Tuning a nanobody against a DUF4258 protein

The target was a small DUF4258 domain-containing protein from Negativicutes. Its binding site combined strands, surrounding loops and part of a helix.

Target sequence: MYWTEHVGKRLIKRSISPDEVIQVLLHGQIIEHYEDDYPFPSCLSFSMIGTRPLHVVCSIGNGQLFIITAYEPDPTEWDTTFTKRRKEGGLS

Starting nanobody sequence: QVQLQESGGGLVQAGGSLRLSCAASERTDSIYAMGWFRQAPGREREFLAQIDWSDGITYYAESVKDRTTISRDNAKNTVYLEMNNLNADDTGIYFCAASDTMILSRKGLKTYWGQGTQVTVSS

Predicted complex (target, then binder):
């Protein structure tokens, strides 16, 4: 499992720990697939961590798992299950 | 907002080369990766090459890897695409792309796009 310094700084700012990311990847569900992402395909995973919903975007390439970003889903952009989009919008 | 400006397009003879430039309008704290795509009429945008800003790692589409080079100039916030041995299938609009992650995405993660520069290859 790999992430860049930029991703690490983003996770710290969002108060998301590595353990929380691992729990989403191990026990969560994949809710979207981005097969045309470059340089490698990516996907969006969701899980509740306690009362906290988390989204994790990851990509697999060259035998490695890359953590691209993670965030708490915005309820104005995602439905009450945090698995379906309310409006058009990008991940960031 | 990141704004991207492509330059260097135009008419090129078959067998020739292109060299494109893309300058980013803002300082790089919000950019992690930049790359190039192209679009022929009636087709979807096709990935060509990407360079990661912090470590310089490059990725290439297999179809063009043998004749394509992506490079960067950190001081100018600029990425370059060089492609050799052009043929008619290389005609299209070439787009610069940028992201604040290592992923350039058409649909999922937010990606910034330039307006594109036309490259036309004549026989």
């Amino acid at each position: 499992m790999y992430w860049t310094e930029h991703v690490g700084k983003r996770l710290i700012k969002r108060s998301i720990s590595p353990d929380e990311v691992i729990q989403v990847l191990l026990h969560g569900q994949i809710i979207e697939h981005y097969e045309d992402d470059y340089p490698f395909p990516s996907c969006l995973s969701f899980s509740m961590i306690g009362t906290r919903p988390l989204h994790v975007v990851c990509s697999i390439g060259n035998g490695q798992l890359f953590i691209i970003t993670a965030y708490e889903p915005d309820p104005t952009e995602w439905d009450t299950t945090f698995t379906k989009r309310r409006k058009e919008g990008g991940l960031s | 907002q990141v704004q991207l400006q492509e330059s260097g397009g135009g008419l090129v003879q078959a067998g020739g080369s292109l060299r494109l430039s893309c300058a980013a309008s803002e300082r790089t704290d919000s950019i992690y990766a930049m790359g190039w795509f192209r679009q022929a009429p009636g087709r979807e945008r096709e990935f060509l090459a990407q360079i990661d800003w912090s470590d310089g790692i490059t990725y290439y589409a297999e179809s063009v890897k043998d004749r394509t080079t992506i490079s960067r100039d950190n001081a100018k916030n600029t990425v370059y695409l060089e492609m050799n041995n052009l043929n008619a299938d290389d005609t299209g609009i070439y787009f610069c792309a940028a992201s604040d992650t290592m992923i350039l995405s058409r649909k999922g993660l937010k990606t910034y796009w330039g307006q594109g520069t036309q490259v036309t290859v004549s026989s």

Residues are numbered sequentially along each chain, not by an antibody scheme. All structures and effects on binding here are computed estimates, and none was measured.

In the starting model, the nanobody's CDR3 lay against the target's hydrophobic V57, F66 and I68 and made backbone hydrogen bonds with target Y38 and L91. Framework residues F37 and F47 also packed on target Y38. Each step replaced residues in the template, meaning the best design so far. All replacements are in the nanobody.

1. R106Q replaced a CDR3 arginine that packed on target D36 and formed a salt bridge with it. The predicted effect was favorable for binding, and this variant became the template. Glutamine only grazed target D37, while nanobody M102 gained packing on target P39. The contacts do not clearly explain the gain, though an exposed salt bridge can be worth little because water competes for both charges.

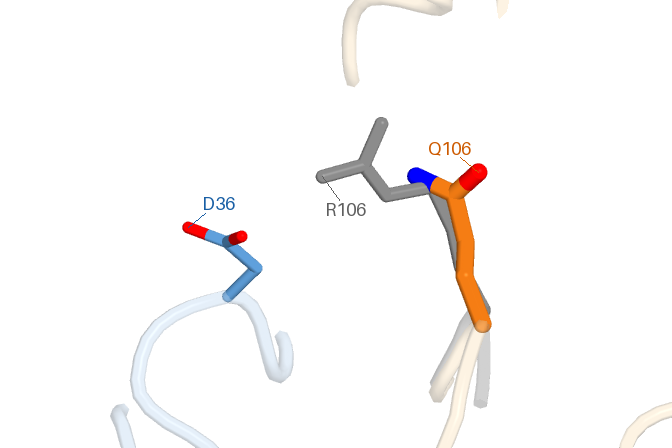
R106Q beside target D36, with the old side chain in gray, the new one in orange and target residues in blue. Here and below, any dashes link polar atoms that lie close in one sampled model; some don't hold up in repeat predictions, and the text doesn't count them.

2. I103Y replaced a CDR3 isoleucine that packed on target D37 and I68. Compared with the template, the variant showed a large loss of predicted affinity and was dropped. It had no reliable bound structure, so the cause is uncertain, but the tyrosine ring may have been too large for the space.

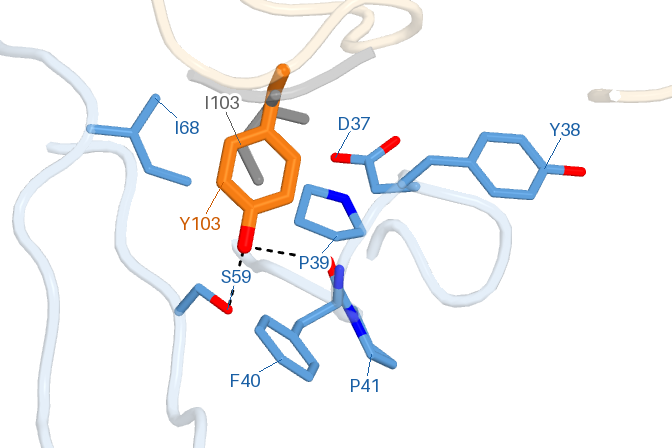
I103Y with target D37, Y38, S59 and I68.

3. D100E and L109V were made together in CDR3. The aspartate had a salt bridge with target R10 and a backbone hydrogen bond to H6, and the leucine packed on target V57. The pair was a large predicted gain for binding and was carried forward. E100 kept the salt bridge without the H6 bond, and V109 stayed on V57. Nanobody I103 and K110 gained packing on target S59 and G90, respectively, while M102 left target P39. A longer acid and a shorter hydrophobe may have seated the loop better, but neither can be credited alone.

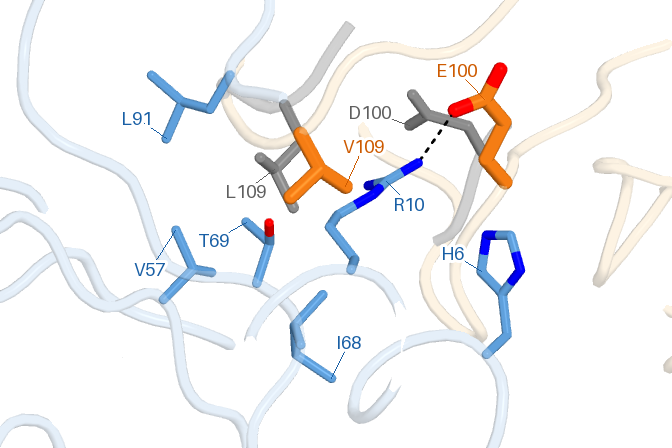
D100E and L109V with target H6, R10, V57 and I68.

4. Y59F and L104I replaced a CDR2 tyrosine resting on target P39 and a CDR3 leucine whose backbone bonded to that of target Y38. Under this pair, predicted affinity went down, and the template was kept. Both contacts survived, leaving the loss unexplained.

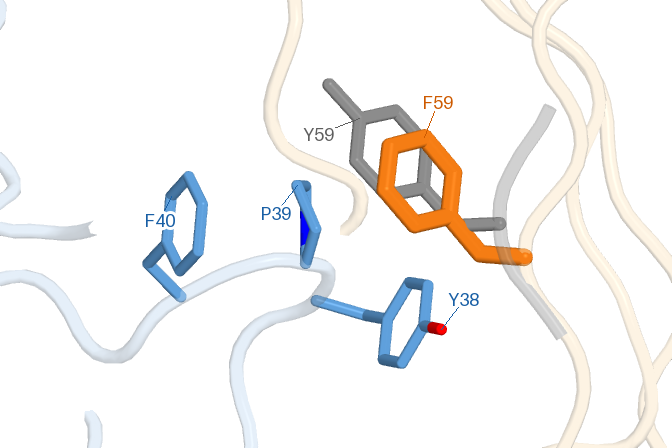
Y59F with target Y38, P39 and F40.

5. G108N added a side chain to a CDR3 glycine that made a backbone hydrogen bond with target L91. The modelled effect was strongly unfavorable, and the variant was discarded. Asparagine found no stable partner, and nanobody I103, V109 and K110 lost their packing on target S59, V57 and G90, respectively. The loop probably needed glycine's small size or its unusual backbone freedom.

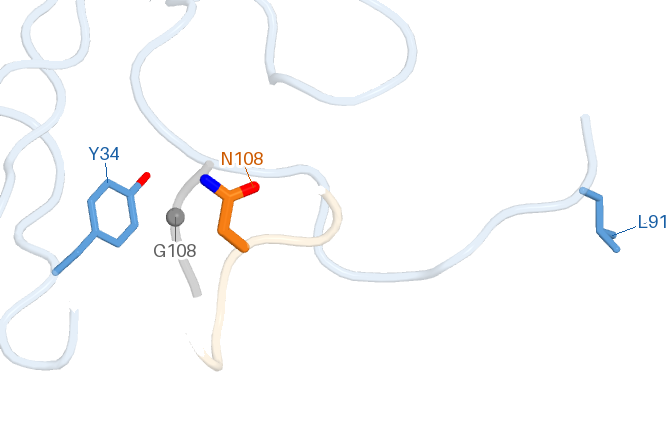
G108N with target Y34 and L91.

6. Q50Y replaced a CDR2 glutamine that only brushed target Y38 and P39. Relative to the template, the variant gained predicted affinity, and it became the new template. Tyrosine packed on both residues. Aromatic rings sit well against proline and against other rings, so this one likely filled an underused space.

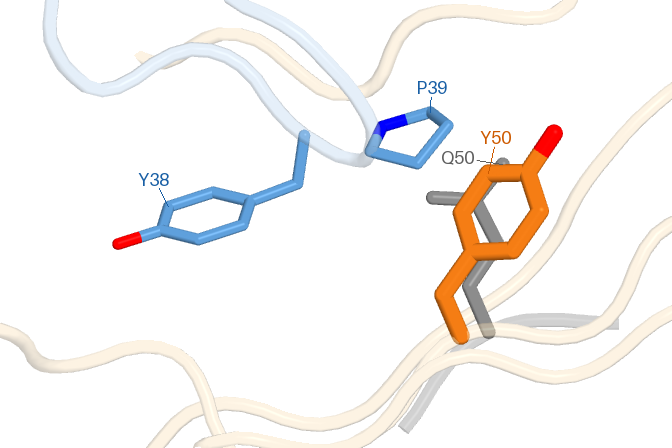
Q50Y with target Y38 and P39.

7. M102W was paired with L104I in CDR3. The methionine packed on target F40, F66 and I68, and the leucine had its backbone bond to target Y38. The pair was a computed loss for binding and was not kept. Tryptophan retained the packing and added target P39, and the backbone bond held. However, nanobody Y32 traded target T4 for H6, and E100 lost its salt bridge with target R10. The bulky ring may have displaced its neighbors, though L104I could also have contributed.

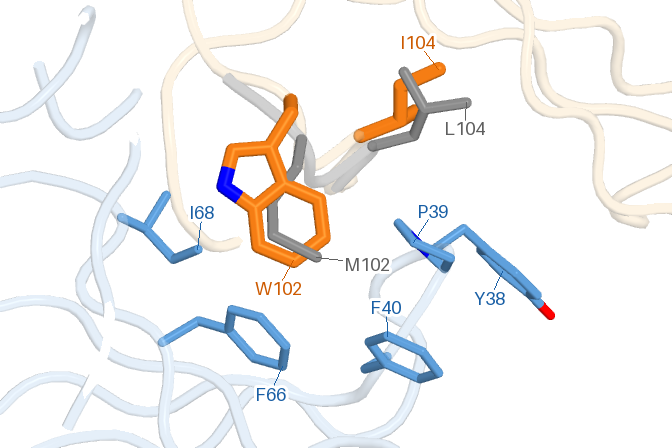
M102W and L104I with target Y38, P39, F40, F66 and I68.

8. G108S returned to the glycine bonded to the backbone of target L91. With serine, predicted affinity fell, so the template stood. Serine packed on target Y34 and hydrogen-bonded to D37, but the L91 bond disappeared. Nanobody V109 also lost target V57 and I68, and K110 lost its packing on target G90. Even a small side chain seemed to cost more than its new contacts repaid.

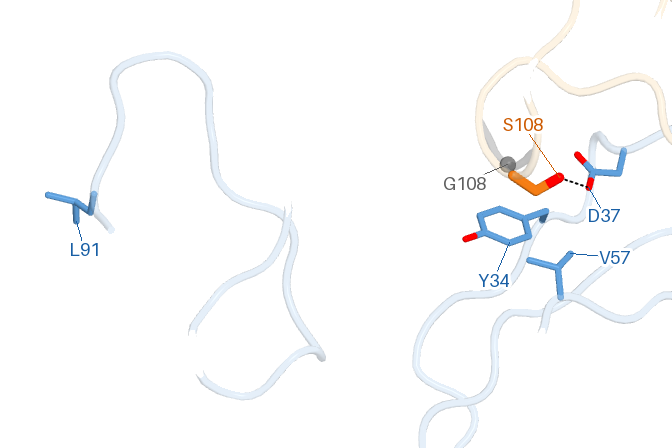
G108S with target Y34, D37, V57 and L91.

9. Y32A and E100S replaced a CDR1 tyrosine packed on target T4 and the glutamate paired with target R10. The predicted effect was roughly neutral, and the template was unchanged. Alanine made no lasting contact, while serine hydrogen-bonded to R10. Unless the two effects cancelled, neither the ring nor the full charge was essential.

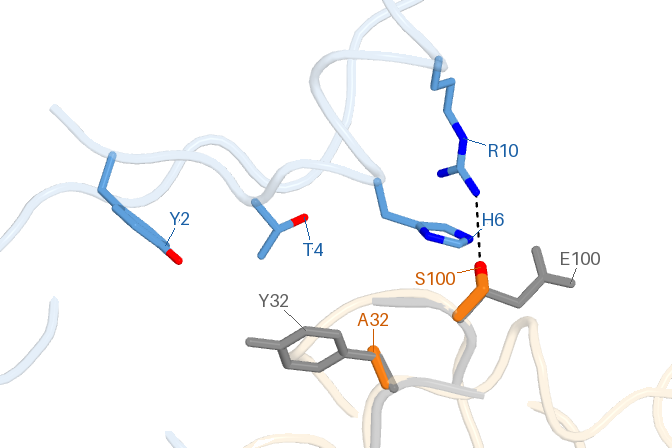
Y32A and E100S with target T4, H6 and R10.

10. V109L and K110V altered adjacent CDR3 positions. The valine packed on target V57 and I68, while the lysine packed on target G90 and made a backbone bond with L91. Against the template, predicted affinity was far lower, and the pair was dropped. No dependable binding mode emerged. Leucine had been accommodated at 109 in the starting design, which casts suspicion on K110V without isolating it.

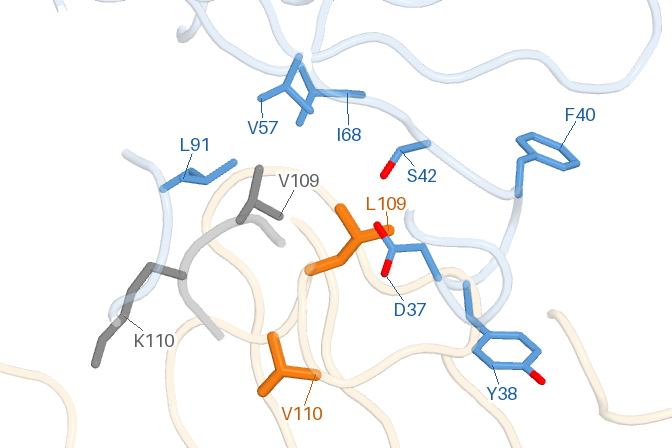
V109L and K110V, laid onto the template's pose, with target V57, I68 and L91.

11. Y32H replaced the CDR1 tyrosine on target T4 with a smaller, more polar ring. It was essentially binding-neutral in the prediction and was not adopted. Histidine also packed on T4. Together with step 9, this suggested that position 32 contributed little.

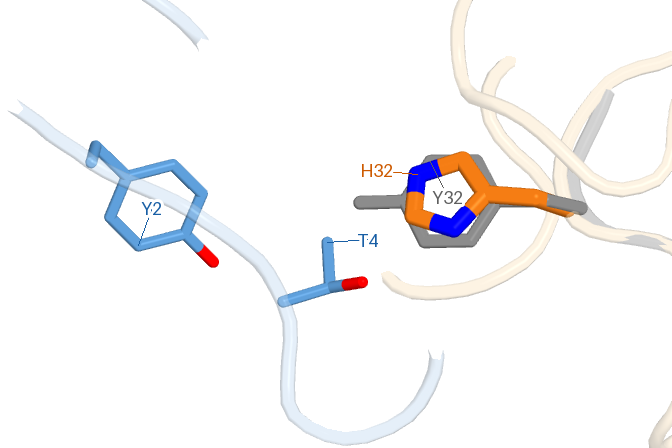
Y32H with target Y2 and T4.

12. V109N put a polar amide in place of the valine on target V57 and I68. Under this replacement, expected affinity dropped sharply, and the template was retained. Asparagine hydrogen-bonded to target D37 instead. Nanobody K107 lost its packing on target Y34 and its backbone bond to R85, and G108 lost its bond to target L91. A hydrophobic side chain at 109 apparently helped anchor this whole stretch.

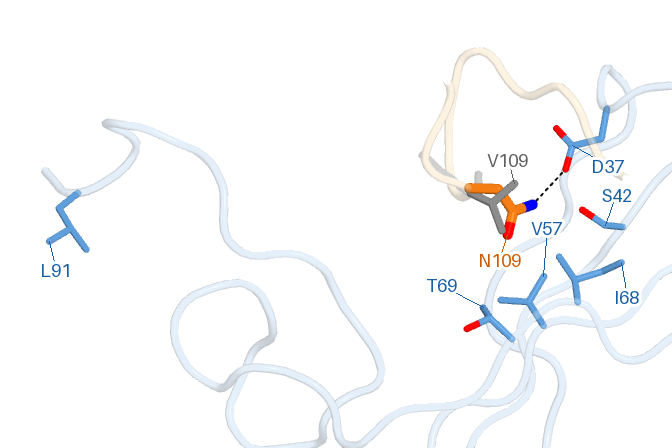
V109N with target D37, V57, I68 and L91.

13. L104I and V109F replaced the leucine bonded to target Y38 and the valine on target V57 and I68. The computed effect was strongly unfavorable, and neither was kept. The Y38 bond persisted and nanobody Y32 gained target H6, but phenylalanine packed on target Y34 rather than valine's partners. K107 and G108 lost the same contacts as in step 12. The ring was probably too big for valine's place, although the share due to L104I is unknown.

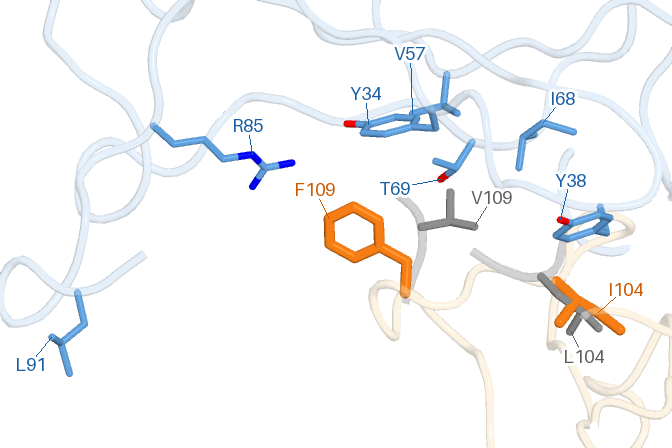
L104I and V109F with target Y34, Y38, V57 and I68.

14. Y32N and K110W replaced the tyrosine on target T4 and the lysine contacting target G90 and L91. Compared with the template, the variant lost much of its predicted affinity and was set aside. Its position on the target could not be modelled with confidence. Since position 32 had tolerated other replacements, K110W was the likelier cause.

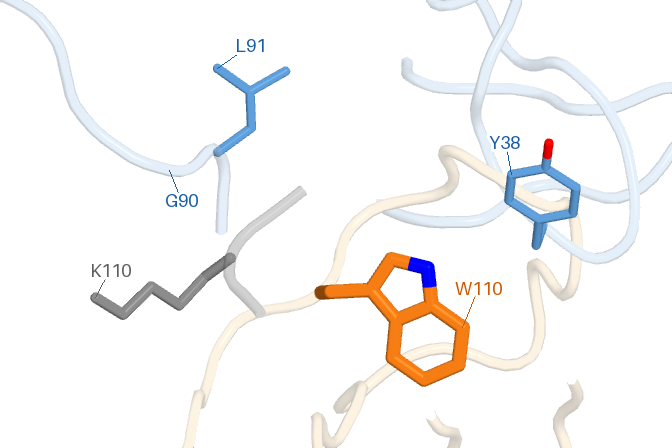
K110W, laid onto the template's pose, with target Y38, G90 and L91.

15. G108D introduced a negative charge at the glycine bonded to target L91. It was a large predicted loss for binding, so the glycine stayed. The nanobody shifted on the target, leaving aspartate only skimming target Y34, V57 and R85. Nanobody Y50 lost target Y38, K107 lost its bond to target R85, and V109 lost target V57. As with asparagine and serine, the likely problem was having any side chain here.

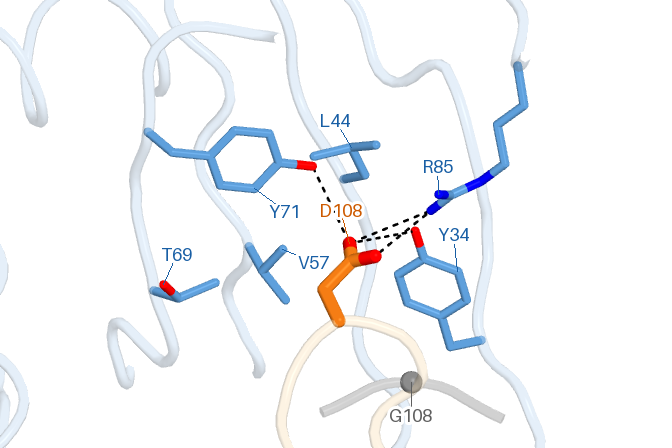
G108D, with the old binder laid onto the new pose, near target Y34, V57 and R85.

16. Y32F and L104T replaced the tyrosine on target T4 and the leucine whose backbone bonded to target Y38. Under this pair, predicted affinity fell steeply, and the template remained. No trustworthy complex was obtained. Given the tolerance at position 32, L104T was the stronger suspect. Threonine, like isoleucine, branches close to the backbone and may have disturbed the loop's shape.

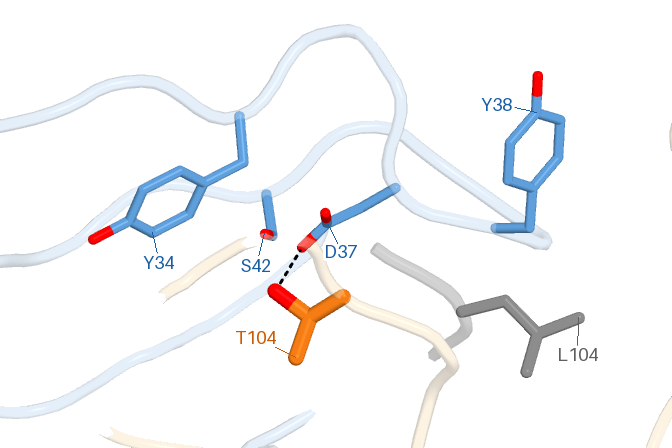
L104T with target Y34, D37, Y38 and S42.

The best design overall was the template from step 6, carrying Q50Y, D100E, R106Q and L109V. Its predicted binding was far better than that of the starting nanobody, and its interface was modelled with confidence.

Final nanobody sequence: QVQLQESGGGLVQAGGSLRLSCAASERTDSIYAMGWFRQAPGREREFLAYIDWSDGITYYAESVKDRTTISRDNAKNTVYLEMNNLNADDTGIYFCAASETMILSQKGVKTYWGQGTQVTVSS

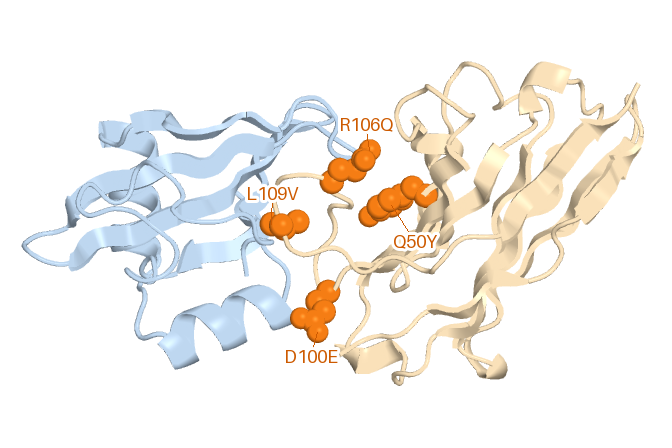
The final complex, with the target in pale blue, the nanobody in pale orange and side chains that differ from the start as orange spheres.

For this target, the predictions favored aromatic packing around its Y38 and P39, supplied by nanobody F37, F47, Y50 and Y59, though only Y50 was tested alone. They also favored moderately sized hydrophobic residues in CDR3: M102 on target F40, F66 and I68, I103 on target S59 and I68, and V109 on target V57 and I68. Backbone bonds from nanobody L104 to target Y38, and from G108 and K110 to target L91, appeared to hold the loop in place. Glycine was preferred to every alternative tried at 108. Leucine at 104 and lysine at 110 looked safest left alone, although both were only replaced in pairs.

There was more freedom elsewhere on the nanobody. Position 32 seemed permissive, position 100 could apparently meet target R10 with an acid or a hydroxyl, and neutral glutamine was favored over arginine at 106. The predictions argued against large rings at 103 and probably at 102 and 109, against a polar residue at 109, and against any new contact gained at the expense of the loop's existing packing and backbone bonds.